# Antibody variants against a bacterial putative Se/S carrier protein

The target was a bacterial putative Se/S carrier protein-like domain-containing protein, possibly just one domain of it.

Target sequence: MKEEQAASYGVVLFQSISGALRAEKLLKKQGIDHKLIPVPRHLSSDCGVCLRFLNQNESQIRKTLSGKVEIQSICPL

Starting antibody Fv: VH: QVQLVQSGAEVKKPGASVKVSCKASGYTFTDHIINWVRQAPGQGLEWMGEIVPLIGKTYYDEKFQGRVTMTRDTSISTAYMELSRLRSDDTAVYYCARDELPGDYSFAYWGQGTTVTVSS VL: DIQMTQSPSFLSASVGDRVTITCRASQSISNDLAWYQQKPEKAPKRLIYKASTLQSGVPSRFSGSGSGTEFTLTISSLQPEDFATYYCQQYEDDPPTFGQGTKLEIK

Structure prediction before any mutation:
């Protein structure tokens, strides 16, 4: 029998819009699934957008952005 | 008193383009995603795509990729949807829609709809 | 894409009846399910979100339940203004998708 799975997302919060745009560009180059969305109500950040990602890719997200883009935090969506 | 007010009805010929506007009021325009949803006569609802107004980033359903362009002008709190190379099966009511709270992806607020008729 | 299937597609009922409309998702959507009411020549109106949270201003005769893959909308005592088409919509995963609709008519 096949196991049912729901999508599971986290978000990267940024200090600035320019950081968010830089991160999106880097992840696009690496082919990593992502989406820029407004910061959800239960979260706050220094800018009004965040980057949504599949939780299964969190370590790849961290490796791709590390040392290249300053992030505020990574949170569950 | 969130309002989304759309431009008026359009009649187009096959092969033409249409650009529908959606003027937002009653909230901070850049805090919410604007979605576009259409409904063909007698049929259900079909999501077309979205725009993140703060940064202008767009995401389109595959069905419309290459024919749809979503834009906004933050200075007048207005979103736009342009559909090109129109076909008769593009005849529909086109809606803009917004969530109630930032980051909630269900559609609390809807424009009144813009009827687009494509006929030869 | 997550497919949303409503049943029934068409329902005939009388004022005062209790009606139930079901919506099934092709994969788990947790509780990320909304219900909309649409009257002819009008935009949809959100009734319920998060499967069971009633939108402010919506009468208490409307209720929603379910999680995972099966959801229901219940109208406990049908009123004349409730004759409309009802849609479910998932927002768990991209793209957001709608059920095909359930038309509720006067018997």
């Amino acid at each position: 029998m096949k196991e049912e799975q729901a999508a599971s997302y986290g978000v990267v919060l940024f200090q600035s819009i320019s950081g968010a745009l830089r991160a999106e560009k880097l992840l696009k180059k690496q082919g990593i699934d992502h989406k820029l969305i407004p910061v959800p109500r239960h979260l706050s950040s220094d800018c009004g957008v965040c980057l949504r990602f599949l939780n299964q890719n969190e370590s790849q997200i961290r490796k791709t952005l590390s040392g290249k883009v300053e992030i505020q935090s990574i949170c569950p969506l | 008193q969130v309002q989304l007010v759309q431009s008026g009805a359009e009649v187009k010929k096959p092969g033409a383009s249409v650009k529908v506007s959606c003027k937002a009021s009653g909230y901070t325009f850049t805090d919410h995603i604007i979605n576009w949803v259409r409904q063909a006569p007698g049929q259900g609802l079909e999501w077309m795509g979205e725009i993140v107004p703060l940064i202008g980033k767009t995401y389109y359903d595959e069905k419309f990729q290459g024919r749809v362009t979503m834009t906004r002008d933050t200075s007048i709190s207005t979103a736009y949807m342009e559909l090109s190379r129109l076909r008769s099966d593009d005849t529909a009511v086109y809606y803009c829609a917004r969530d109630e709270l930032p980051g909630d992806y269900s559609f609390a607020y809807w424009g009144q709809g813009t009827t687009v008729t494509v006929s030869s | 894409d997550i497919q949303m299937t409503q049943s029934p597609s068409f329902l005939s009922a009388s004022v005062g009846d209790r009606v139930t409309i079901t919506c099934r998702a092709s994969q788990s959507i947790s509780n990320d399910l909304a219900w909309y009411q649409q009257k002819p020549e009008k935009a949809p109106k959100r009734l319920i979100y998060k499967a069971s949270t009633l939108q402010s201003g919506v009468p208490s005769r409307f209720s929603g339940s379910g999680s995972g893959t099966e959801f229901t909308l219940t109208i406990s005592s049908l009123q004349p203004e409730d004759f409309a088409t009802y849609y479910c919509q998932q927002y768990e995963d991209d793209p957001p998708t709608f059920g095909q609709g359930t038309k509720l008519e006067i018997k």

The site centered on the strand and loop from K35 to H42, where basic side chains flanked a hydrophobic stretch. It also took in nonpolar I17 and V49, charged E24 and R52, and the segment from A7 to Y9.

None of these binders was made or tested, and both structures and binding effects are predictions. Antibody residues are marked HC (heavy chain) or LC (light chain) and numbered sequentially along each chain. Each mutant was compared with the reference, the best design up to that point.

## HC K57D/P102Q

HC K57 formed a salt bridge with target E24 but lay near the like charge of K28, while HC P102 grazed target V39, P40 and R41. The mutant was a poorer predicted binder than the starting reference. It could not be placed reliably on the target, though turning an attraction to E24 into a repulsion was a plausible cost.

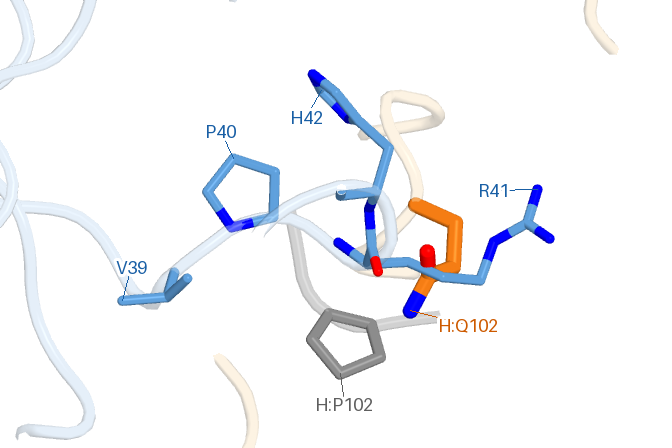
HC P102Q laid onto the reference pose near target V39, P40, R41 and H42, with the old side chain gray, the new one orange and the target residues blue. These views use one predicted model apiece and draw its polar contacts as dashes; some don't hold up in repeat predictions, and the text doesn't count them.

## HC I55N/LC D94H

HC I55 packed against target L36 and V49, and LC D94 made salt bridges with target K35 and R52. Computed binding went down, and the binding geometry was uncertain. Either change could have hurt: asparagine is polar for a hydrophobic patch, and histidine lacks aspartate's negative charge.

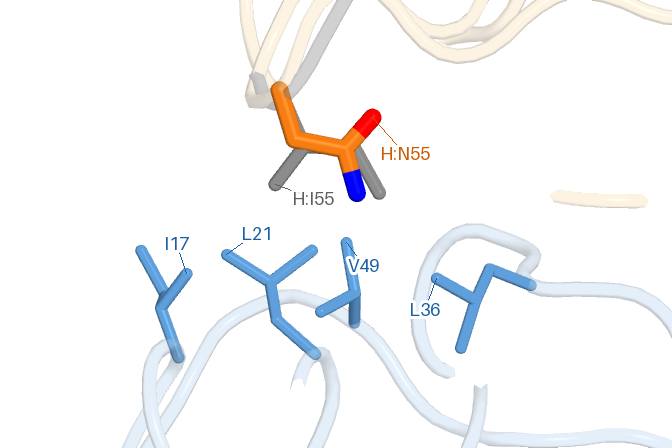
HC I55N overlaid on the reference pose, with target I17, L21, L36 and V49.

## HC Y59D/LC Q27D

HC Y59 lay against target K35 and hydrogen-bonded to the backbone of L36, whereas LC Q27 had no consistent contact. This mutant was predicted to bind worse. No dependable complex emerged, but the tyrosine was the likelier loss, since it alone had engaged the target.

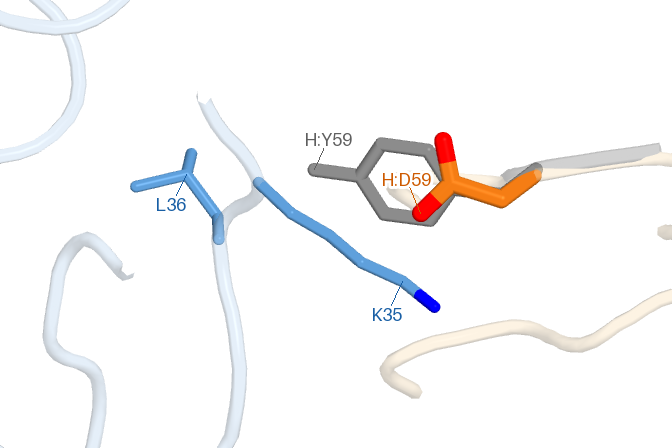
HC Y59D on the reference pose, beside target K35 and L36.

## LC D93Y/D94E

In CDR-L3, LC D93 touched target A7 and hydrogen-bonded to Y9, while LC D94 paired with target K35 and R52. Changing both gave a poorer predicted binder, whose contacts could not be assigned. Glutamate keeps the charge but is longer, so it may have fitted the basic pair badly; its effect was not isolated.

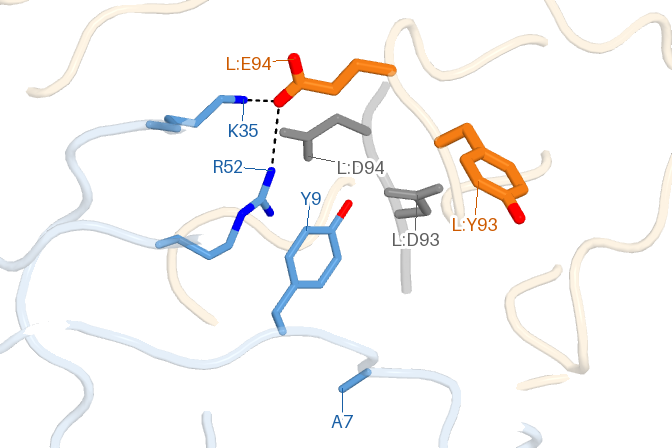
LC D93Y/D94E with target A7, Y9, K35 and R52.

## LC D93F/D94Y

The same aspartates, facing target A7 and Y9 on one side and K35 and R52 on the other, both became aromatic. Computed binding fell. The model settled on no clear arrangement, but a neutral ring at LC 94 could not have kept the salt bridges.

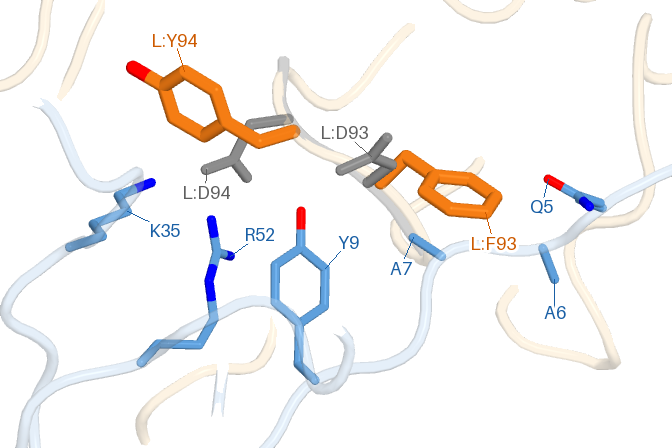
LC D93F/D94Y laid onto the reference pose, with target Q5, A6, A7, Y9, K35 and R52.

## HC Y59R/Y105F

HC Y59 engaged target K35 and L36, and HC Y105 only brushed target I37. The pair of changes was predicted to bind worse and left the antibody's placement unclear. Losing the ring at HC 59 and bringing a positive charge toward a lysine may both have mattered.

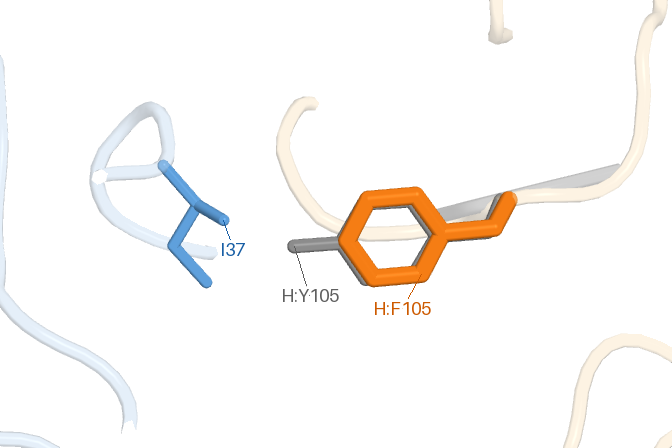
HC Y105F on the reference pose, next to target I37.

## HC L101E/P102D

In CDR-H3, HC L101 rested on target R41, and HC P102 lightly touched the target's V39 to R41 loop. With both made acidic, computed binding went down. There was no trustworthy structure to explain why. Acids could suit a nearby arginine, but removing proline may have loosened the antibody loop.

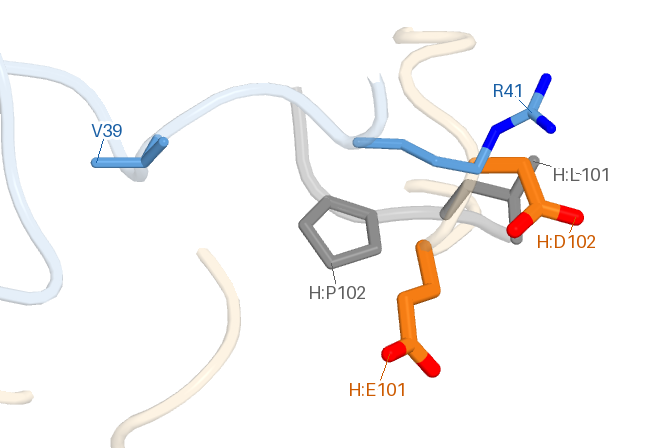
HC L101E/P102D overlaid on the reference pose, with target V39 and R41.

## HC V52Y/Y59E

HC V52 sat against target P38, and HC Y59 against target K35. The result was a poorer predicted binder, so the starting design remained the reference. Its pose was unresolved; crowding at HC 52 and loss of the ring at HC 59 were both possible causes.

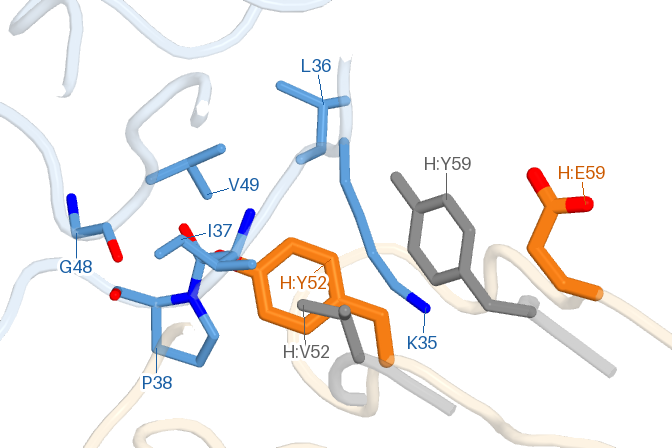
HC V52Y/Y59E with target K35 to P38, G48 and V49.

## HC H32Y/I33S

Both CDR-H1 residues faced target P38, HC H32 marginally and HC I33 closely. This mutant was predicted to bind far better and became the reference.

HC Y32 now grazed target P38 and R41, HC S33 kept only a faint contact with P38, and HC K57 no longer lay close to target K28. These modest differences did not explain so large a gain. The smaller serine may have let neighboring loops settle, but neither change was tried alone.

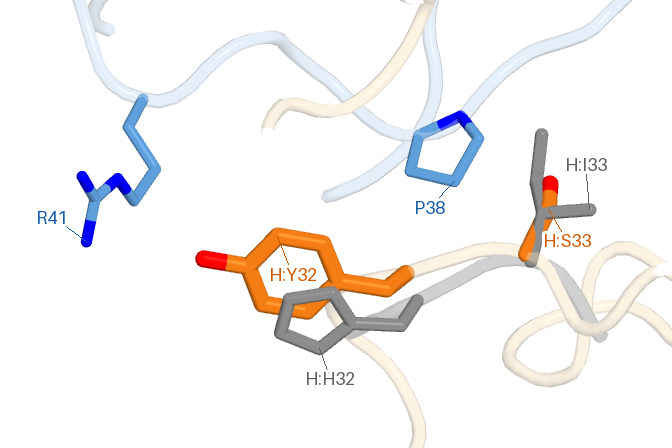
HC H32Y/I33S beside target P38 and R41.

## HC Y59E/LC E92F

In the new reference, HC Y59 still held target K35 and L36. LC E92 lay against target A6 and A7 and hydrogen-bonded to the A7 backbone. Computed binding dropped sharply, with no reliable pose. Both changes removed a partner of the target backbone, so either could have contributed.

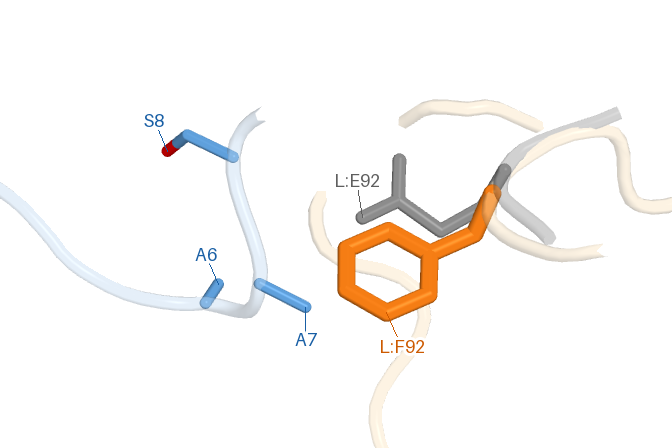
LC E92F with target A6, A7 and S8.

## HC Y59D/P102L

HC P102 by now nestled against target P38, V39 and P40, while HC Y59 covered target K35. Replacing both made a much poorer predicted binder. New contacts could not be read with confidence, but the mutant had given up an aromatic ring and a rigid proline, each of which probably helped the fit.

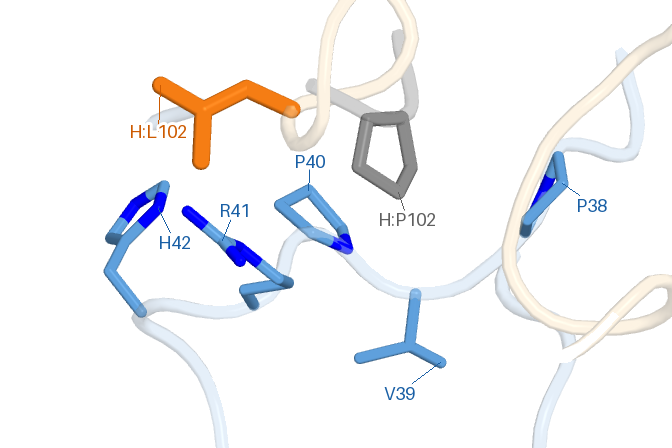
HC P102L laid onto the reference pose, along target P38 to H42.

## HC L101W/LC D93Y

HC L101 made only glancing contact with target R41 in this reference, and LC D93 hydrogen-bonded to target Y9. Computed binding went up, and both changes were carried forward.

HC W101 packed against target R41, while LC Y93 merely skimmed target Y9. LC E92 lost its contact with target A6 and its bond to the A7 backbone. A broad indole against arginine may have outweighed those losses. The result also pointed toward LC D94E as the problem in LC D93Y/D94E, although the backgrounds differed.

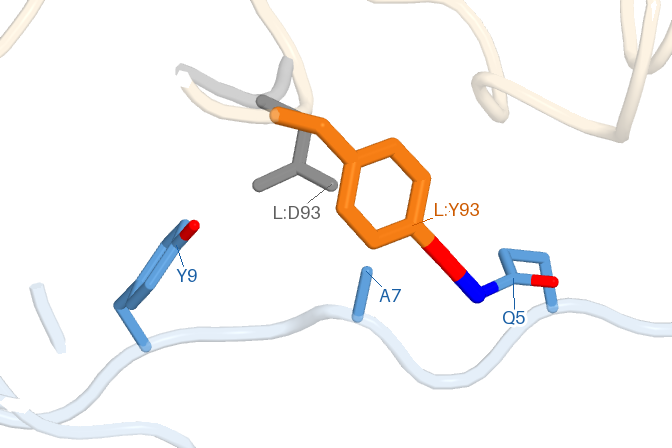
LC D93Y near target Q5, A7 and Y9.

## HC V52F/Y59D

HC V52 contacted target P38, and HC Y59 retained its hold on target K35 and the L36 backbone. The mutant was predicted to bind far worse.

HC F52 reached target I37, P38 and V49, and HC D59 formed a salt bridge with target K35. However, the antibody shifted, and the backbone hydrogen bond was gone. HC L54 lost target V49, and HC I55 lost target I17 and V49. The new contacts apparently could not repay the disruption of the CDR-H2 fit.

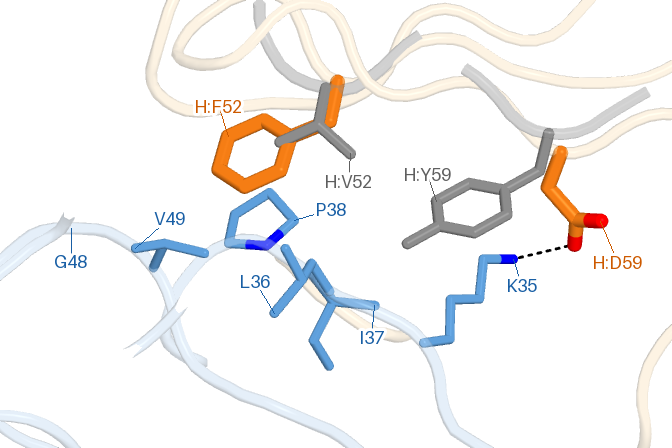
HC V52F/Y59D with target K35 to P38, G48 and V49.

## HC I55M/LC E92G

HC I55 fitted against target I17, L36 and V49, while LC E92 scarcely reached target S8 and Y9. This was a poorer predicted binder, and the reference stood.

HC M55 kept target L36 and V49 but traded I17 for L21, and HC L54 also lost I17. LC G92 stayed marginal. HC W101 gained target P40, and LC Y93 leaned on target L54. Branched isoleucine may have suited the patch better than flexible methionine, or glycine may have loosened CDR-L3.

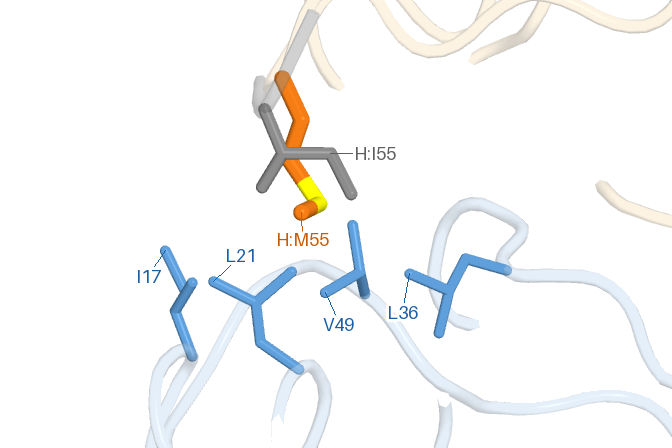
HC I55M among target I17, L21, L36 and V49.

## HC W101E/LC E92R

HC W101 lay on target R41, and LC E92 sat at the fringe of target S8 and Y9. The mutant was a better predicted binder and replaced the reference.

HC E101 packed against target P40 and R41 and hydrogen-bonded to the R41 and H42 backbone and the H42 side chain. LC R92 contacted target A7. Target R41 also gained a salt bridge from HC D31 and packing from HC Y32. A carboxylate accepts hydrogen bonds well, which probably suited this loop, though the changes were not separated. The same glutamate had fared worse in HC L101E/P102D, where the proline was missing and CDR-H1 was unchanged.

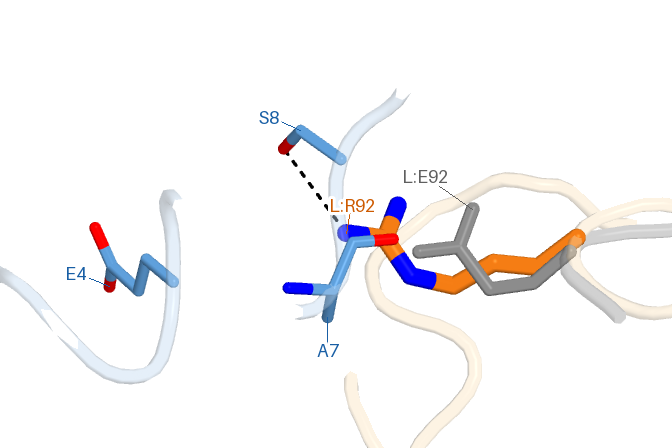
LC E92R with target E4, A7 and S8.

## What the predictions favored

The best design carried HC H32Y/I33S/L101E and LC E92R/D93Y, and was predicted to bind far better than the start.

Final sequences: VH: QVQLVQSGAEVKKPGASVKVSCKASGYTFTDYSINWVRQAPGQGLEWMGEIVPLIGKTYYDEKFQGRVTMTRDTSISTAYMELSRLRSDDTAVYYCARDEEPGDYSFAYWGQGTTVTVSS VL: DIQMTQSPSFLSASVGDRVTITCRASQSISNDLAWYQQKPEKAPKRLIYKASTLQSGVPSRFSGSGSGTEFTLTISSLQPEDFATYYCQQYRYDPPTFGQGTKLEIK

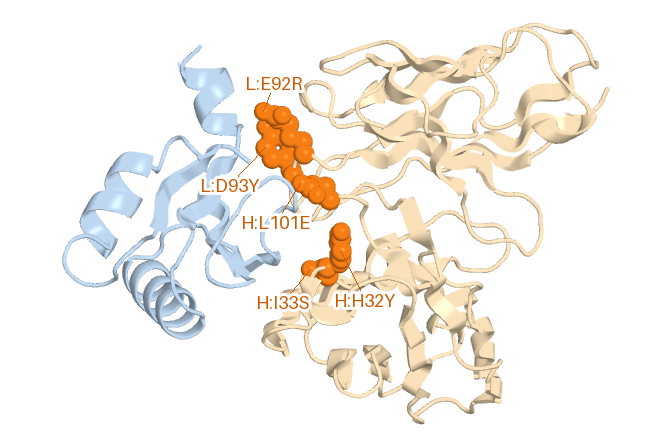
The final complex, with the target pale blue, the binder pale orange and side chains differing from the start as orange spheres.

Because changes came in pairs, preferences at single positions remained inferences. The predictions favored aliphatic side chains in CDR-H2: HC V52 on target P38, and HC L54 and I55 around target I17 and V49. Complementary charges bordered this patch, with HC E50 and LC D94 on target K35, LC D94 also on target R52, and HC K57 on target E24. Tyrosines added hydrogen bonds, HC Y59 to the target L36 backbone and HC Y105 to target K35.

Along the target's P38 to H42 stretch, the favored combination was acidic HC D31 and E101, aromatic HC Y32, small HC S33 and rigid HC P102. LC 92 and 93 accepted quite different chemistry from their original acids.

The changes to avoid, by these predictions, were bulky rings at HC 52, polar or more flexible residues at HC 55, charge reversal at HC 57, and replacement of HC Y59, HC P102 or LC D94.